Mutating a nanobody against a Spongiibacteraceae dehydrogenase

The starting design was a 115-residue nanobody that sat with all three CDR loops against a largely helical face of its target, a Spongiibacteraceae dehydrogenase, or possibly one domain of it. All structures and binding effects described here were computed, and none was tested by experiment.

Target sequence: MKPATPLTYFQHHKALLLDLFHHCQMQFPFADDRASDIDIEFIDRLQMLAAAETANDDFQQQGQYLLTQVVTHYPHITPRVNRDLFWFFGGECLHYMGDDELALYQQLDEMLSDDAKLDYQKAKSRVFKLH

Starting nanobody: QVQLVESGGGLVQAGGSLRLSCAASGFTVSRLVNYWYRQAPGKEREWVAAIRRSGGKTEYADSVKGRFTISRDNAKNTVYLQMNSLKPEDTAVYYCYVIYDAEYWGQGTQVTVSA

Predicted structure:
């Protein structure tokens, strides 16, 4: 259910994964009865990633892999991937981000590291100069 | 609307067996990964088992491997947890869990294993 307080850094990104998973379920090929075994394995792993309780090394590696698969094999879904997720998982995902965007996320990371109590959405709004 | 309703819990002697059911509505169990979790008094909720959409592949926590079996009946839209060789340490409230458009938990069913 929706929390009464601001989401933690991990909870924020987990919510983004849930949104992506739900979107994928309504899209070709995942909504189609003729989805391949490979497509079904992808959507299973995405659901499991969205259900993860902690961000361990396996979680990070699976996220990098799955987001890369969206970009390379499901380009019609790629615009729905929140940019926060590419930065969050890092690794090969950073190849899909431009230099200016990377600089903003780096600045965001530094701000959050300096103040562990800072709300993610407030920090992002300040760095990205959003109203 | 998504609902998960657990049943089948109860009091059982150590070494005994129970079969839990999770009747689902609002989604098709065979199209999602379905989970069982449990929560013992004073402890954090822990994962127990999962059954995947892909080929019905199953996974288990180390503490229950070889004793518990997760399964599903697609016609009844129901997920099961067969629990054998029960131990007092298995005493907990058992929950079924799914992610669909949000996280959904059942109300839970109490399992009590006496020595």
């Amino acid at each position: 259910m929706k929390p009464a307080t601001p989401l933690t850094y991990f909870q924020h990104h987990k919510a983004l994964l849930l949104d992506l998973f739900h979107h994928c379920q309504m899209q070709f090929p995942f909504a189609d009865d003729r989805a391949s075994d490979i497509d079904i394995e992808f959507i299973d792993r995405l659901q499991m990633l969205a259900a993860a309780e902690t961000a361990n090394d396996d979680f990070q590696q699976q996220g990098q892999y799955l987001l890369t698969q969206v970009v390379t094999h499901y380009p019609h879904i790629t615009p729905r991937v929140n940019r926060d997720l590419f930065w969050f998982f890092g690794g090969e995902c950073l190849h899909y981000m431009g230099d200016d965007e990377l600089a903003l996320y780096q600045q965001l990371d530094e701000m959050l590291s300096d103040d562990a109590k800072l709300d993610y959405q407030k920090a992002k709004s300040r760095v990205f100069k959003l109203h | 609307q998504v609902q998960l309703v657990e049943s089948g819990g109860g009091l059982v002697q150590a070494g005994g067996s129970l079969r839990l059911s999770c009747a689902a509505s609002g989604f098709t169990v065979s199209r999602l990964v379905n989970y069982w979790y449990r929560q013992a008094p004073g402890k954090e909720r822990e994962w127990v088992a999962a059954i995947r959409r892909s080929g019905g592949k199953t996974e288990y926590a180390d503490s229950v491997k070889g004793r518990f079996t997760i399964s599903r009946d697609n016609a009844k839209n129901t997920v099961y947890l067969q629990m054998n060789s029960l131990k007092p340490e298995d005493t907990a409230v058992y929950y079924c869990y799914v992610i669909y458009d949000a996280e959904y938990w059942g109300q839970g069913t109490q399992v009590t294993v006496s020595a």

Residues are numbered sequentially along each chain, not by an antibody scheme. In CDR1, Arg31 formed a salt bridge with target Asp33, while Leu32, Val33 and Tyr35 covered a patch made of the target's Phe21, Asp44, Gln47, Met48 and Ala51. CDR2 faced an acidic stretch, with Arg52 paired to target Glu41, Arg53 against Ile40 and the Ser54 backbone hydrogen-bonded to Asp44. From CDR3, Ile99 lay among the target's Leu18, Phe21, Ala50 and Ala51, Asp101 met His22, and Glu103 paired with Lys14. Each mutant was made from, and compared with, the best design up to that point, called the working design.

1. Following mutation of arginine 31 to valine, the complex showed greatly impaired predicted binding. The arginine had formed a salt bridge with Asp33 in a target loop, whereas valine only grazed target Gln25. A short, uncharged side chain probably could not reach or satisfy this polar loop, although other contacts also moved, with the nanobody's Ile99 leaving target Phe21.

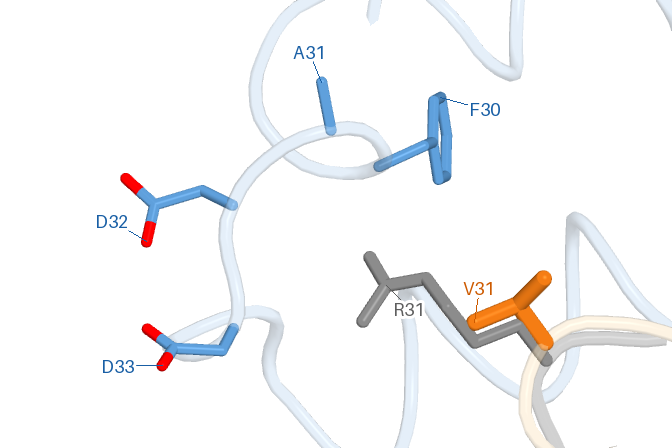
Arginine 31 to valine beside target Phe30, Ala31, Asp32 and Asp33, with the old side chain in gray, the new in orange and target residues in blue. Each close-up shows one of several predicted models, with close polar atoms joined by dashes; some don't hold up in repeat predictions, and the text doesn't count them.

2. Honestly, the leucine 32 to valine mutant looked like a step backward in the prediction. Leucine had rested against the target's Phe21 and Gln47, but valine only brushed these and Gln25. Both side chains are hydrophobic, so the likely problem was reach.

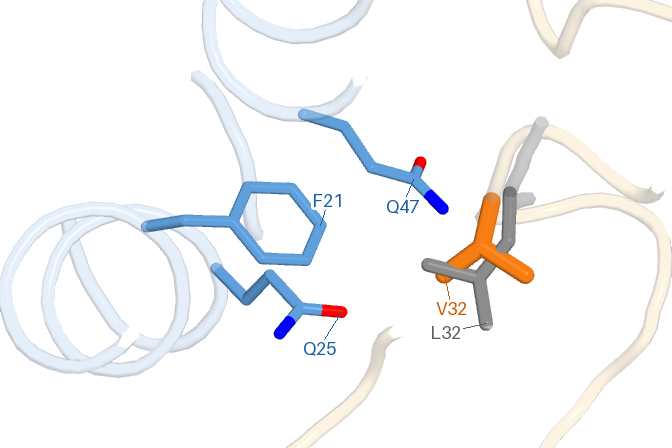
Leucine 32 to valine, with target Phe21, Gln25 and Gln47.

3. The aspartate 101 to asparagine variant's modeled grip on the target was looser than before. Both residues lay against target His22, while the nanobody's Ile99 traded contact with Phe21 for Gln47. The negative charge may have been useful beside the histidine, but the contacts did not clearly explain the loss.

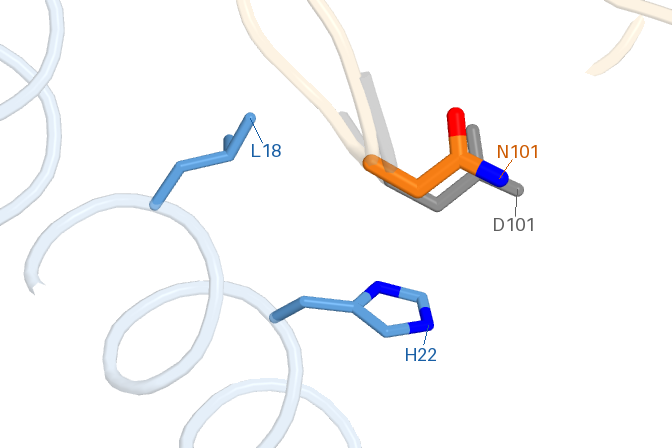
Aspartate 101 to asparagine, with target Leu18 and His22.

4. After isoleucine 99 was changed to valine, predicted binding improved. Valine kept the contacts with target Leu18, Ala50 and Ala51 and the backbone hydrogen bond to Gln47, but gave up Phe21. No new contact accounted for the gain, though the smaller side chain may have settled more easily into this hydrophobic site. This mutant became the working design.

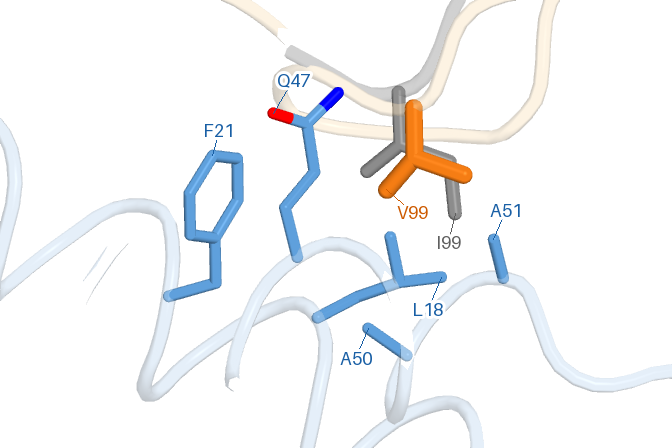
Isoleucine 99 to valine among target Leu18, Phe21, Gln47, Ala50 and Ala51.

5. The tyrosine 100 to aspartate mutant looked like a setback for predicted binding. The tyrosine had leaned on target Gln25, and aspartate instead hydrogen-bonded to Gln25 and His22. In this setting, the new bonds apparently did not repay the lost ring contact and the cost of drawing a carboxylate out of water.

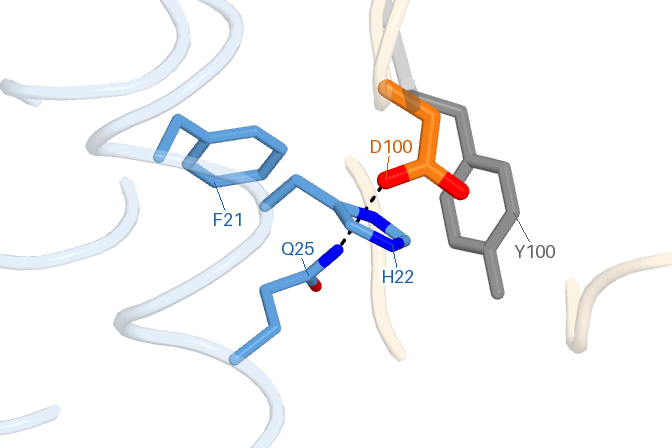
Tyrosine 100 to aspartate, with target Phe21, His22 and Gln25.

6. With arginine 53 changed to glutamine, the modeled grip was about as tight as before. Arginine had touched target Ile40 and hydrogen-bonded to the backbone of Phe30. Glutamine lost that bond but kept Ile40 and settled against Asp44, bonding to it through both side chain and backbone. The exchange seemed roughly even, and the working design kept its arginine.

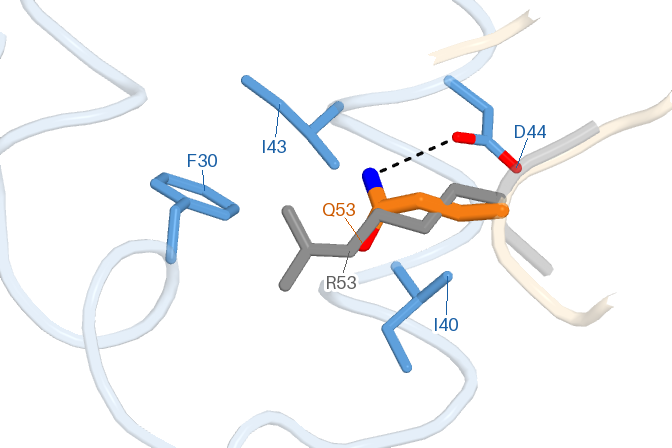
Arginine 53 to glutamine, with target Phe30, Ile40, Ile43 and Asp44.

7. Following mutation of lysine 57 to histidine, computed binding was impaired. Lysine had only skimmed target Glu41, and histidine made no lasting contact. Nearby, the nanobody's Arg53 lost its bond to the Phe30 backbone and Ser54 lost its bond to Asp44. Even a peripheral positive charge may have helped seat CDR2 on this acidic surface.

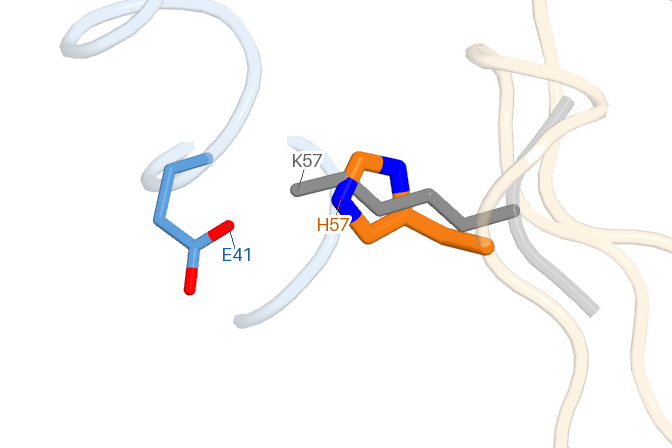
Lysine 57 to histidine near target Glu41.

8. The tyrosine 35 to arginine mutant came out as a step backward in the models. The ring had covered target Ala51, whereas arginine made only glancing contact with Ala51 and Met48, and the nanobody's Val33 also lost Met48. A flexible, charged side chain was probably a poor cover for this nonpolar patch.

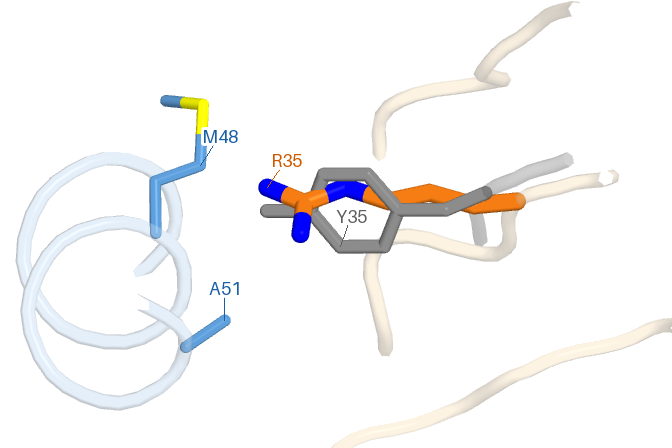
Tyrosine 35 to arginine, with target Met48 and Ala51.

9. The serine 54 to leucine variant was predicted to grip the target more tightly. Serine had offered only a backbone hydrogen bond to target Asp44. Leucine preserved it and added contact with Asp37, Ile40 and Glu41. Despite its charge, this helix offers nonpolar surface in Ile40 and the stems of the acidic side chains, and covering it plausibly gave the gain. Leu54 joined Val99 in the working design.

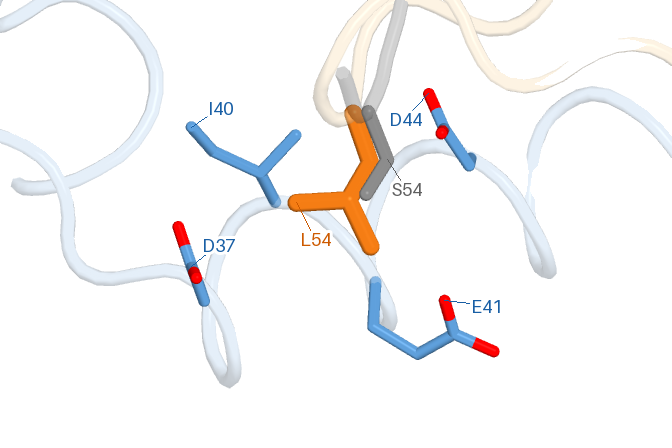
Serine 54 to leucine, with target Asp37, Ile40, Glu41 and Asp44.

10. When arginine 53 to glutamine was made in this new background, predicted binding was severely impaired. Arginine had engaged the target's Phe30 backbone, Ile40 and Asp44, but glutamine found no stable partner and the nanobody shifted its pose. Its Arg31, Tyr97 and Glu103 lost contacts with target Ala31, Ala51 and Lys14, respectively. The same mutation had been tolerated beside Ser54, so the bulkier Leu54 may have prevented glutamine from settling against Asp44.

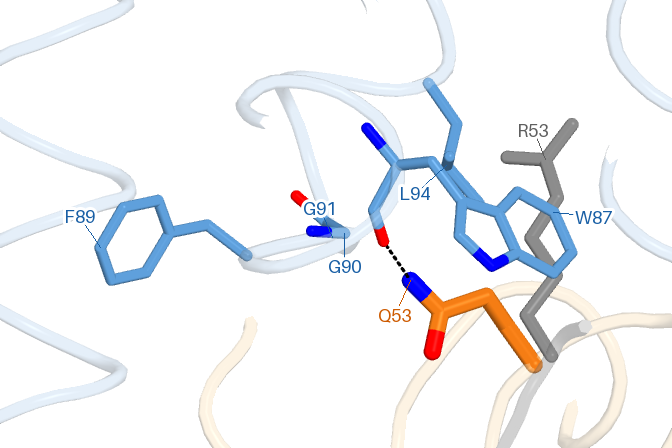
Arginine 53 to glutamine, with the previous nanobody laid onto the new pose and target Trp87, Phe89, Gly90, Gly91 and Leu94 drawn.

11. The leucine 32 to tyrosine mutant looked like an improvement in the prediction. Tyrosine kept leucine's contacts with target Phe21 and Gln47 and extended to Gln25, while the neighboring Arg31 gained a hydrogen bond to the Gln25 backbone. Together with the valine result, this suggested a site that rewarded a broad side chain able to fill it. Tyr32 was carried forward.

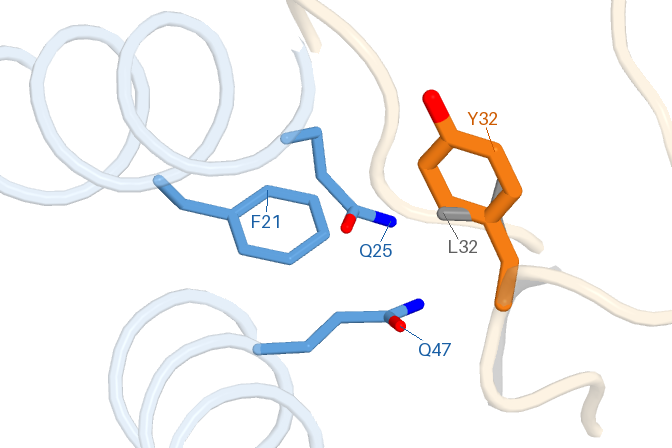
Leucine 32 to tyrosine, with target Phe21, Gln25 and Gln47.

12. The arginine 53 to methionine variant's computed grip was far looser than before. Arginine had been hydrogen-bonding to target Gln25 and the Phe30 backbone while touching Ile40. Methionine lay against Ile43 and Asp44 instead, keeping only the backbone bond to Asp44, and the nanobody's Leu54 lost its hold on Glu41 and Asp44. Unlike arginine and glutamine, methionine has no side-chain hydrogen-bond donor, which probably left the loop poorly anchored.

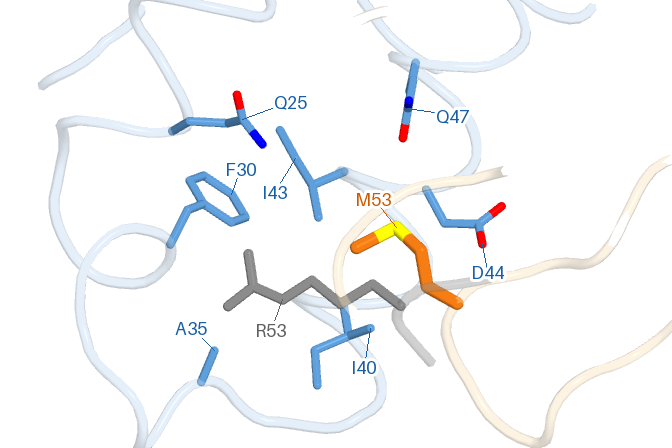
Arginine 53 to methionine, with target Gln25, Phe30, Ile40, Ile43 and Asp44.

13. Following mutation of tyrosine 100 to aspartate in the updated design, predicted binding was essentially unchanged. The tyrosine now rested on target His22, and aspartate kept that contact while adding a hydrogen bond. The nanobody's Val99 lost its backbone bond to Gln47 and its regained contact with Phe21, though it now leaned on Gln47. The ring may have mattered less once it no longer covered Gln25. Tyr100 stayed.

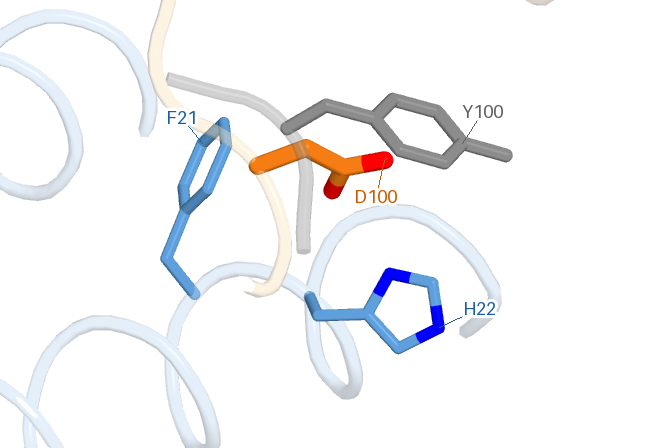
Tyrosine 100 to aspartate, with target Phe21 and His22.

14. The tyrosine 32 to lysine mutant looked like a long step backward in the models. Lysine touched the same target residues, Phe21, Gln25 and Gln47, and even hydrogen-bonded to Gln25. However, the nanobody's Arg31 and Arg53 both lost their bonds to Gln25, which Tyr100 now engaged. Reach alone was evidently not enough, and a positive charge between Phe21 and these arginines probably unsettled the network.

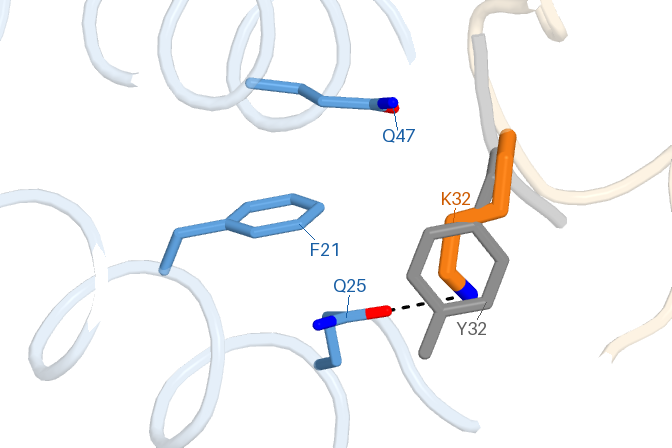
Tyrosine 32 to lysine, with target Phe21, Gln25 and Gln47.

15. The arginine 52 to tyrosine variant's predicted grip was neither clearly tighter nor looser. Arginine had formed salt bridges with target Glu41 and Asp44 but also sat close to the like-charged Arg45. Tyrosine gave up both attraction and repulsion and lay against Asp44 and Met48. These effects may have canceled, and Arg52 was retained.

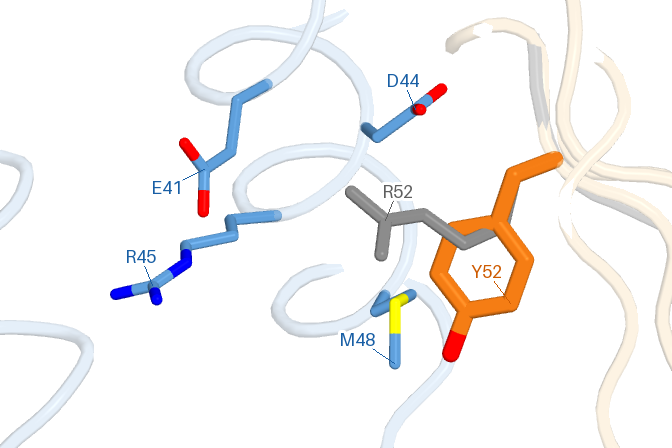
Arginine 52 to tyrosine, with target Glu41, Asp44, Arg45 and Met48.

The best design overall was mutant 11, which combined isoleucine 99 to valine, serine 54 to leucine and leucine 32 to tyrosine. It was predicted to bind far better than the starting nanobody, with a confidently modeled interface.

Final nanobody: QVQLVESGGGLVQAGGSLRLSCAASGFTVSRYVNYWYRQAPGKEREWVAAIRRLGGKTEYADSVKGRFTISRDNAKNTVYLQMNSLKPEDTAVYYCYVVYDAEYWGQGTQVTVSA

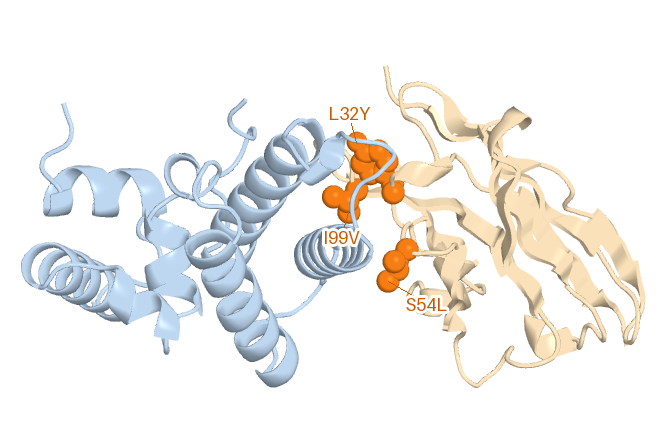
The final complex, with the target in pale blue, the nanobody in pale orange and side chains that differ from the start as orange spheres.

For this target, the predictions favored close, uncharged coverage of the helices: a broad aromatic at nanobody position 32 over target Phe21, Gln25 and Gln47, tyrosine at 35 over Ala51, a compact valine at 99 beside Leu18, and leucine at 54 against Ile40. They also favored long, polar arginines at 31 and 53, which in the final model hydrogen-bonded to target Gln25 and the Phe30 backbone. At the edges, the nanobody's Lys57 and Asp101 were worth keeping, while position 52 accepted arginine or tyrosine.

The predictions argued against hydrophobic replacements at 31 or 53, a short side chain at 32, and positive charge at 32 or 35. Glutamine at 53 and aspartate at 100 were each tolerated in one background and costly in another, so a mutation's predicted effect needed checking again whenever its neighbors changed.